# Substitutions in a nanobody modelled against 7,8-dihydroneopterin aldolase

The target was bacterial 7,8-dihydroneopterin aldolase: MEPGSQDRISVRGMLFLARHGVNLDERLEPQPFEIDVDLHKNLSGASASDELADTIDYSALFSLVGTIVEGQSFRLIESLAAAIADAVLAETDATAVDVRVRKPRAPLPGPFETVEVAIHRDRAE

The starting nanobody, numbered sequentially along its chain, was: QLQLVESGGGLVQAGGSMRLSCAASRNIKNYSLGWHRQAPGKQRELVAKIILRYTYYADSVKGRFTISRDNTKNTVYLQMNSLKVEDTAVYYCAAYLFKRNEEYWGQGTQVTVSS

Folding the sequences together gives this model.
């Protein structure tokens, strides 16, 4: 196992009001969505250099996620998760990303805590 | 260093249209791009942003403004339709390179909407 091969940067519990869902009222009325992002990246360089340019800015990551969550209206939260993963891999040097989207007000017929979609994407080789 | 130069601002009547352009000194393919504005006495606010094929608009401009990019010309645009007096502001082009945590701003172009 190479040094840093398990390294990651995570921002968890990012909360946004947005319009994602198959039902028309979900696409018209905002509801909460909670997002986690784990970026896989070797952090040996940044830990040695102590330079911002060698790591990923958490504020910039939050803004990137928010732009996609708030700017789009997908039918499926799978599509939202994929869009976030695509943007992270395109905009950063992360080798992989994990995205979790939680939809606590999903229109289910009974009590529940949340619905969650989780995806993993590796950078294409 | 990326340099950004805005153009296309000026005076326009309410209800009119205007297109702002922002020329970049190098390839913008890998940049997140946006337009911000600052009205007199107010804080600078995000107006529109484009990341890959995904766009974002402030509620106050949704349906009236369109951000677009032309990577072959290294230019980002803001098409502004149905302009209102409250759209009067200095408009700034911004670019962010996530890989290097670098943020670049133009010097701004004035848009004045008269009634």
């Amino acid at each position: 196992m190479e040094p840093g091969s398990q390294d990651r940067i995570s921002v968890r519990g990012m909360l946004f009001l947005a319009r994602h869902g198959v039902n028309l009222d979900e696409r018209l009325e905002p509801q909460p969505f909670e997002i986690d992002v784990d970026l896989h990246k070797n952090l040996s360089g940044a830990s040695a250099s102590d330079e911002l340019a060698d790591t990923i800015d958490y504020s910039a990551l939050f803004s990137l996620v928010g732009t996609i969550v708030e700017g789009q209206s997908f039918r499926l939260i799978e599509s939202l998760a994929a869009a976030i993963a695509d943007a992270v891999l395109a905009e950063t040097d992360a080798t992989a990303v994990d995205v979790r989207v939680r939809k606590p007000r999903a229109p289910l017929p009974g009590p529940f805590e949340t619905v969650e979609v989780a995806i993993h994407r590796d950078r294409a080789e | 260093q990326l340099q950004l130069v805005e153009s296309g601002g000026g005076l326009v009547q309410a209800g009119g249209s205007m297109r702002l352009s922002c020329a970049a000194s190098r390839n913008i393919k890998n940049y997140s791009l946006g337009w911000h504005r600052q009205a007199p006495g107010k804080q600078r606010e995000l107006v529109a942003k484009i990341i890959l094929r995904y766009t974002y608009y402030a509620d106050s401009v949704k349906g009236r403004f369109t951000i677009s990019r032309d990577n072959t010309k290294n230019t980002v645009y803001l098409q502004m339709n149905s302009l209102k007096v409250e759209d009067t502001a200095v408009y700034y082009c911004a670019a962010y390179l996530f890989k290097r945590n670098e943020e670049y701003w133009g010097q701004g172009t004035q848009v004045t909407v008269s009634s």

All structures were computed rather than measured, as was every judgement that a change strengthened, weakened or maintained binding.

1. The substitution p.Asn101Ile, in CDR3, was expected to reduce affinity relative to the starting design, which served as the reference. Asn101 had hydrogen-bonded to the backbone of target Leu52, Thr55 and Asp57, while also resting against that leucine and aspartate. An isoleucine side chain cannot form such bonds, a plausible reason why the variant could not be placed reliably on the target.

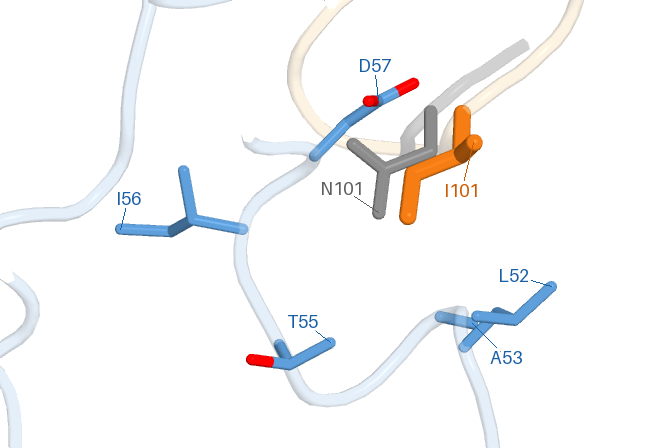
The p.Asn101Ile site, with the old side chain in gray, the new one in orange and target residues, including Leu52, Thr55 and Asp57, in blue. In every panel, a dashed line is a polar contact in that particular model; some don't hold up in repeat predictions, and the text doesn't count them.

2. In CDR2, p.Tyr54Phe/p.Thr55Gln was inferior to the reference by the score. Binder Tyr54 had lain against target Ile68, Gln72 and Ala83, and binder Thr55 had formed a backbone hydrogen bond with Gln72. The pair removed a ring hydroxyl and lengthened the adjacent side chain, but the modelled complex was uncertain and neither change could be blamed individually.

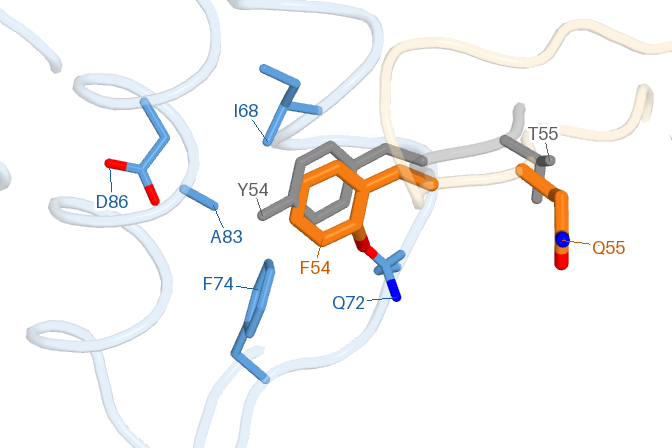
The p.Tyr54Phe/p.Thr55Gln pair beside target Ile68, Gln72 and Ala83.

3. Predicted binding was also reduced by p.Tyr54Ser. Serine retains a hydroxyl but lacks the ring that had reached target Ile68, Gln72 and Ala83, and no dependable binding geometry emerged. A small polar group was apparently no replacement for that broad surface.

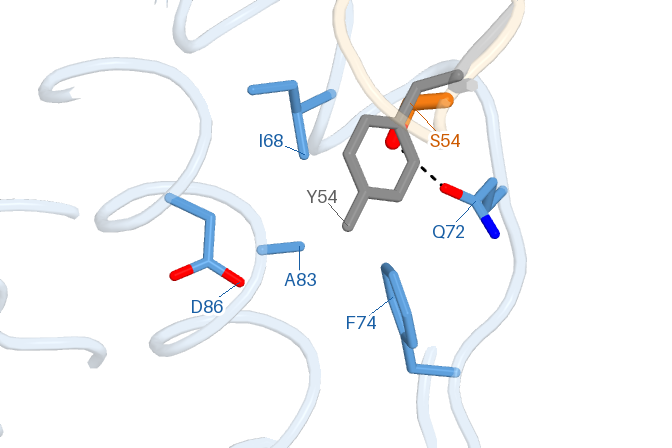
The p.Tyr54Ser site with target Ile68, Gln72, Phe74 and Ala83.

4. At the same position, p.Tyr54Ile was predicted to be harmful. Isoleucine is hydrophobic, but shorter than tyrosine and branched near the backbone. Its contacts could not be established, although the result suggested that nonpolar character alone did not satisfy the surface around target Ile68 and Gln72.

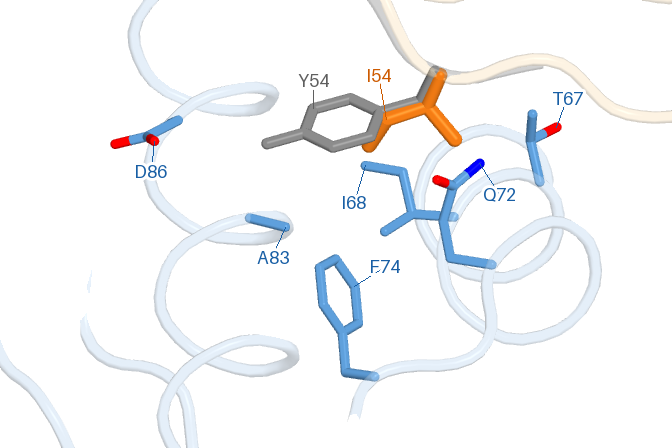
The p.Tyr54Ile variant laid onto the reference pose, near target Ile68, Gln72 and Ala83.

5. The CDR3 pair p.Tyr96Ala/p.Asn101Ser was expected to hurt binding. In the reference, Tyr96 had covered target Ala60 on a helix, and Asn101 had bonded to the nearby target backbone. Both replacements were shorter and may have fallen out of reach, but the variant's placement was unresolved and their effects could not be separated.

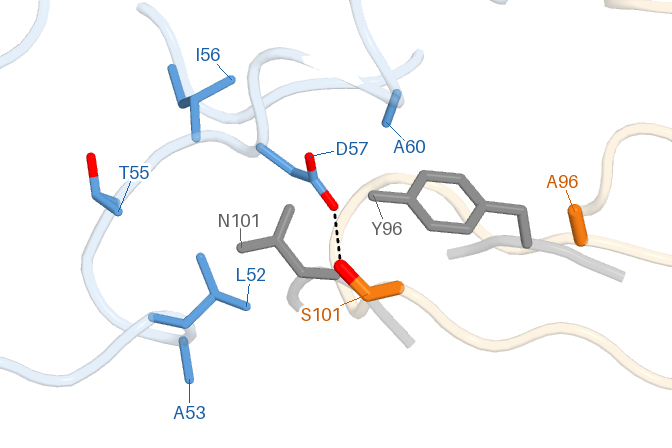
The p.Tyr96Ala/p.Asn101Ser pair with target Leu52, Asp57 and Ala60.

6. With p.Tyr54Leu/p.Lys99Met, spanning CDR2 and CDR3, predicted binding was reduced. The binder gave up the aromatic ring beside target Ile68 and Gln72, together with a positive charge beside target Glu91 and Thr92. Either loss could have mattered, and the model offered no trustworthy contacts for the new side chains.

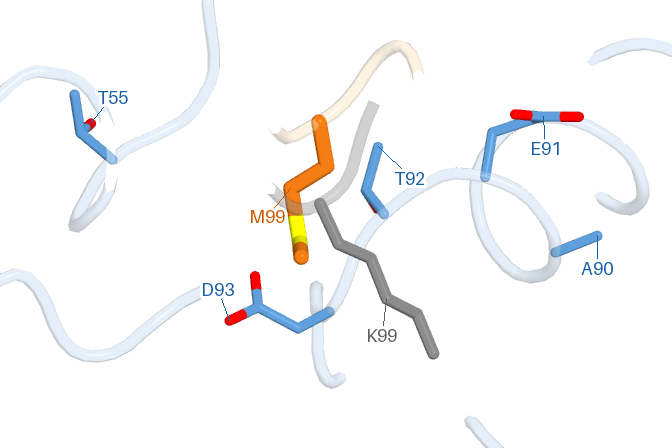
The p.Lys99Met component of the pair, near target Glu91 and Thr92.

7. The CDR2 substitution p.Lys49Leu was inferior by the score, so the starting design remained the reference. Lys49 had leaned on target Thr67, whereas the leucine variant had no well-defined position on the target. A long, flexible side chain with a polar tip may have suited this threonine better than a shorter hydrocarbon.

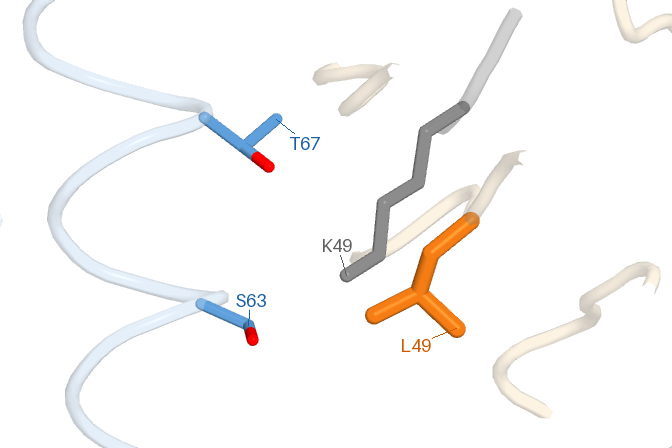
The p.Lys49Leu site opposite target Ser63 and Thr67.

8. Predicted binding was essentially unchanged by p.Ile51Val in CDR2. Valine touched target Leu64, Thr67 and Glu91 just as isoleucine had, suggesting that the extra carbon contributed little. The substitution was not carried forward.

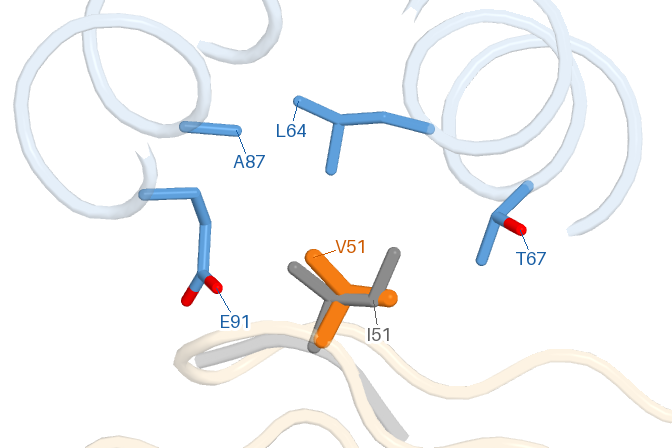
The p.Ile51Val site among target Leu64, Thr67 and Glu91.

9. In CDR3, p.Lys99Asn was expected to reduce affinity. Lys99 had lain along target Glu91 and Thr92, where a helix gives way to a loop. The shorter, neutral asparagine may have sacrificed reach or attraction to the glutamate, although the complex was too uncertain to show which.

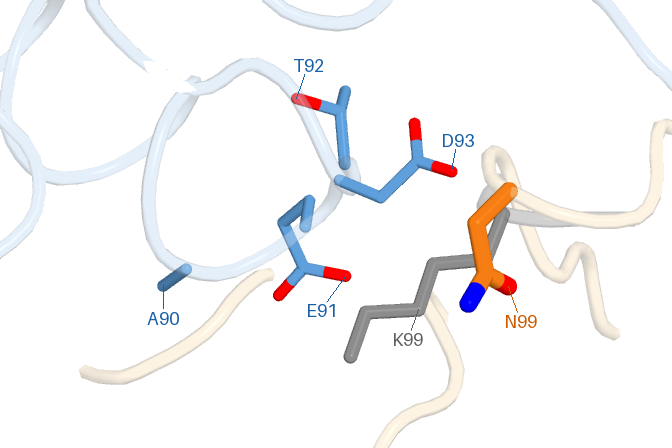
The p.Lys99Asn site beside target Glu91, Thr92 and Asp93.

10. The CDR3 substitution p.Phe98Met was expected to enhance affinity, and this variant became the reference. Phe98 had fitted against target Ala60, Leu61, Leu64, Glu91 and Thr92. Methionine kept these partners except Thr92, while binder Lys49 lost its contact with target Thr67. The contacts alone therefore did not explain the gain. One possibility was that a flexible, nonpolar side chain settled between the helices more comfortably than a rigid ring.

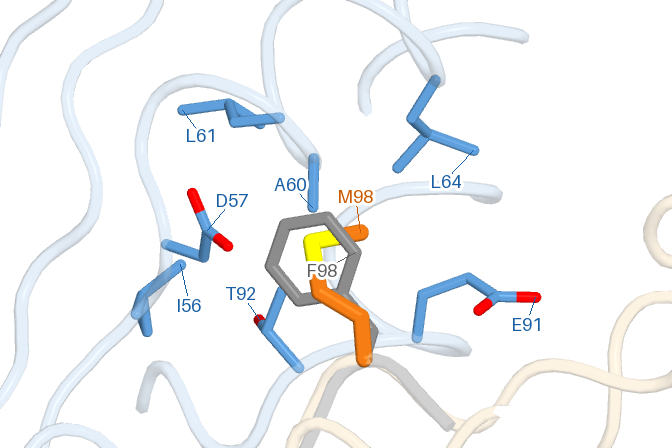
The p.Phe98Met site among target Ala60, Leu61, Leu64 and Glu91.

11. Against the new reference, p.Ile51His was predicted to be severely harmful. Ile51 had occupied a space bordered by target Leu64, Thr67 and Glu91, and with histidine no credible arrangement of the complex was obtained. Since valine had been tolerated, the bulk and rigidity of the imidazole ring offered a likely explanation.

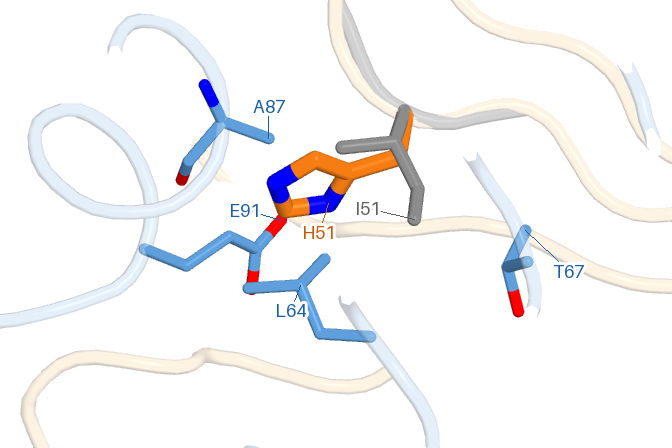
The p.Ile51His variant superimposed on the reference pose, near target Leu64, Thr67 and Glu91.

12. The exchange p.Lys99Arg was predicted to be harmless, but brought no clear benefit and was not retained. In this reference, the backbone of Lys99 was hydrogen-bonded to that of target Glu91, and the residue also touched target Thr92. Arginine reproduced both interactions. Taken with round 9, this suggested a preference for a long, positively charged side chain.

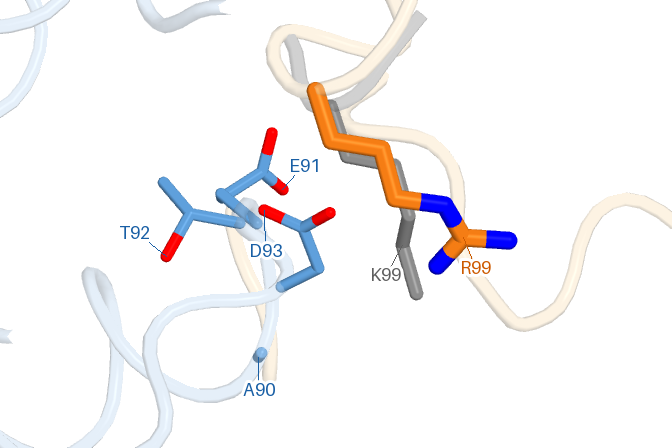
The p.Lys99Arg site next to target Glu91 and Thr92.

13. The combination p.Tyr54Thr/p.Asn101Val was far inferior by the score. In the Met98 reference, Tyr54 contacted target Ile68, Gln72, Phe74 and Ala83 and hydrogen-bonded to Asp86, while binder Asn101 bonded to the backbone of target Leu52. Small, branched replacements probably weakened the hold of both CDRs at once, but the variant could not be positioned with confidence and the share of each was unknown.

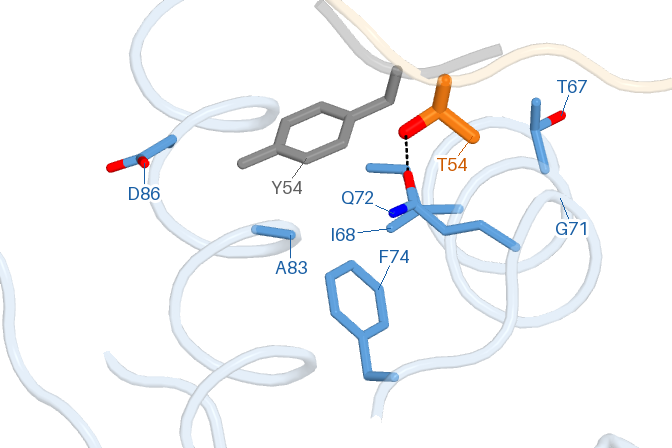
The p.Tyr54Thr component of the pair, with target Ile68, Gln72, Phe74 and Asp86.

14. Predicted binding was sharply reduced by p.Met98His. Methionine had nestled against target Ala60, Leu61, Leu64 and Glu91, whereas histidine yielded no reliable complex. Because phenylalanine had been accommodated here, a ring alone was unlikely to be the cause. Burying polar nitrogen atoms against the leucines seemed the more probable cost.

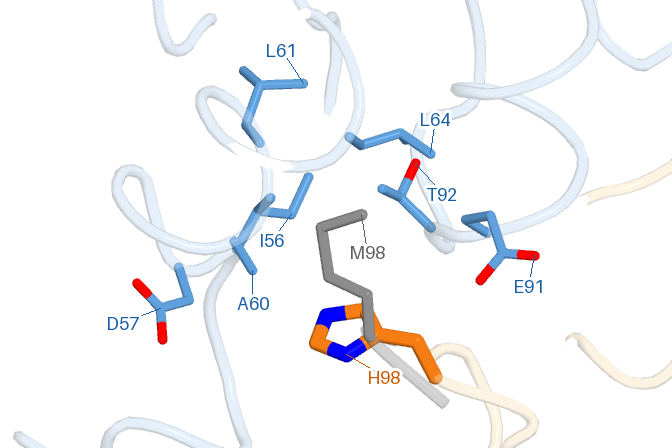
The p.Met98His site facing target Ala60, Leu61 and Leu64.

15. In CDR2, p.Ile51Val/p.Arg53Gly was expected to hurt affinity. Valine again preserved the contacts with target Leu64, Thr67 and Glu91, but the salt bridge from Arg53 to target Asp86 disappeared, and glycine found no lasting partner. As valine alone had been neutral in round 8, losing the arginine was the likelier cause, although that comparison involved an earlier reference.

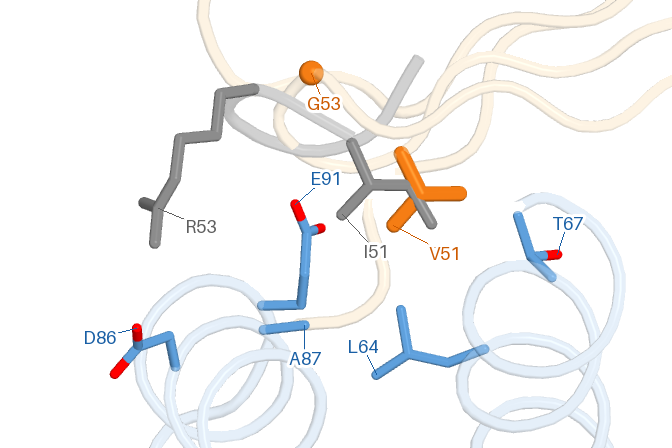
The p.Ile51Val/p.Arg53Gly pair with target Leu64, Asp86 and Glu91.

16. On its own, p.Tyr54Leu was expected to reduce affinity greatly. Leucine could supply neither the flat ring that had met target Ile68, Gln72, Phe74 and Ala83 nor the hydroxyl for a bond to Asp86. Its placement remained undetermined, but the outcome supported the inference from round 4 that aliphatic bulk was insufficient here.

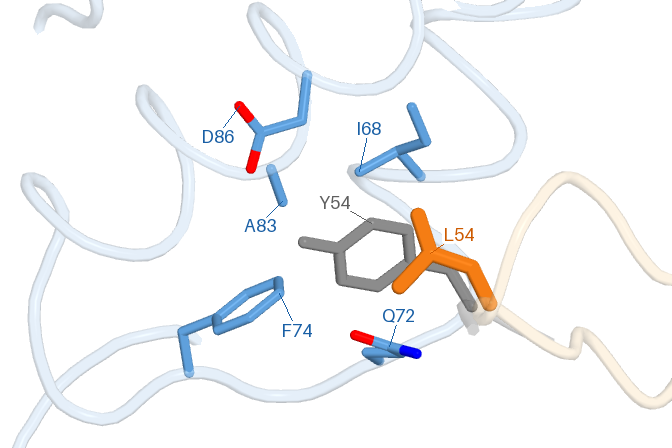
The p.Tyr54Leu site near target Ile68, Gln72, Phe74 and Asp86.

17. With p.Ile51Gln/p.Arg53Gly, predicted binding was improved, and both substitutions joined Met98 in the reference. Gln51 stayed against target Leu64, left Thr67 and hydrogen-bonded to Glu91, which isoleucine had merely touched. Gly53 again had no persistent contact in place of the salt bridge to target Asp86. Elsewhere, binder Lys49 gained a hydrogen bond to target Thr67, and binder Leu52 reached target Glu91. Binder Tyr54 and Tyr56 parted from target Ala83 and Gly71, respectively, and binder Thr55 lost its backbone bond with target Gln72. This variant differed from that of round 15 only at position 51, so glutamine was favored over valine in the presence of Gly53. Its flexible amide probably met Glu91 in a way that neither a hydrocarbon nor a rigid histidine could.

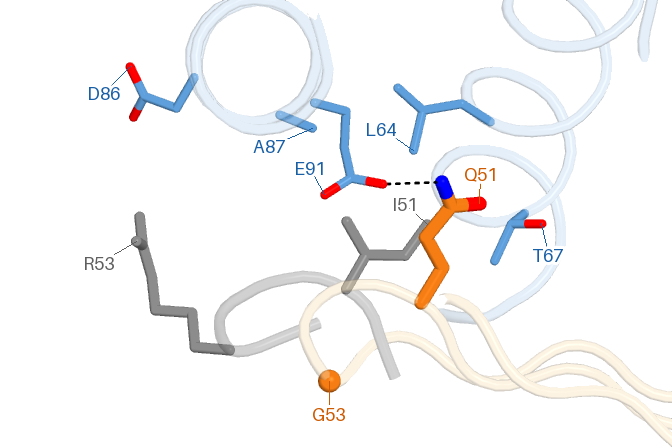
The p.Ile51Gln/p.Arg53Gly pair with target Leu64, Thr67, Asp86 and Glu91.

18. The CDR2 substitution p.Tyr56Leu was superior by the score and was retained. Tyr56 had by then rested only on target Thr67, whereas leucine reached both Thr67 and Glu70 along the helix. The backbone hydrogen bond between binder Thr55 and target Gln72 also returned, suggesting that the smaller side chain let this stretch of CDR2 sit more closely.

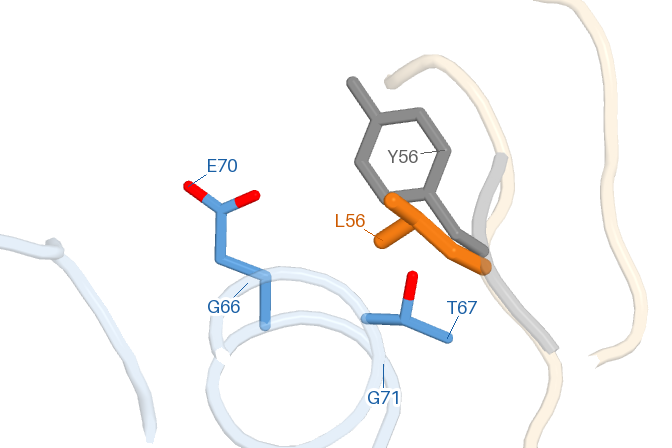
The p.Tyr56Leu site alongside target Thr67, Glu70 and Gly71.

The best design overall carried p.Ile51Gln/p.Arg53Gly/p.Tyr56Leu/p.Phe98Met. It was far superior to the starting design by the score, and its interface was predicted with confidence.

Its sequence was: QLQLVESGGGLVQAGGSMRLSCAASRNIKNYSLGWHRQAPGKQRELVAKIQLGYTLYADSVKGRFTISRDNTKNTVYLQMNSLKVEDTAVYYCAAYLMKRNEEYWGQGTQVTVSS

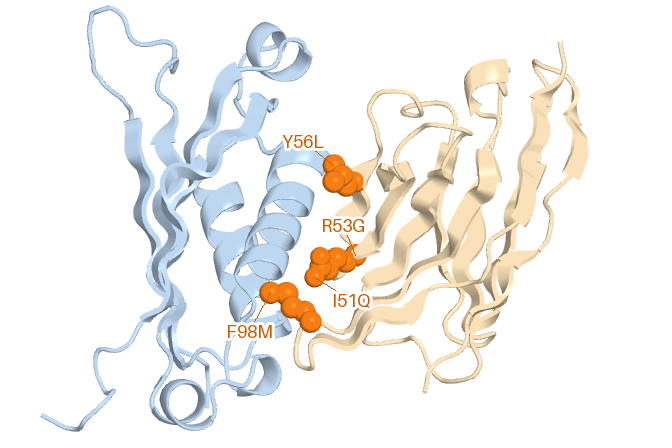
The whole final complex, with the target in pale blue, the binder in pale orange and side chains differing from the start as orange spheres.

Taken together, the predictions favored a binder that covered the nonpolar parts of the target's helices and offered hydrogen bonds to the polar groups around them. In CDR3, position 98 was best served by a flexible, nonpolar methionine against target Ala60, Leu61 and Leu64, with binder Tyr96 also resting on Ala60. Position 99 accepted lysine or arginine beside target Glu91 and Thr92. Asparagine was preferred at position 101, although in the final model it touched target Leu52 without its earlier hydrogen bonds.

In CDR2, the predictions favored glutamine at position 51 for target Glu91, lysine at 49 for target Thr67, and leucine at 56 for target Thr67 and Glu70. Tyrosine was preferred at position 54, against target Ile68 and Gln72, since every variant lacking it fared worse. Binder Thr55 supplied a backbone bond to target Gln72, and binder Leu52, which was never varied, covered target Ala87, Ala90 and Glu91. Gly53 was acceptable alongside Gln51 but was never shown to help by itself. Framework Lys62 lay near the like-charged target Arg19, a possible repulsion that went untested.

The predictions disfavored histidine at binder positions 51 and 98, small or aliphatic residues at 54, leucine at 49, asparagine at 99 and a branched hydrocarbon at 101.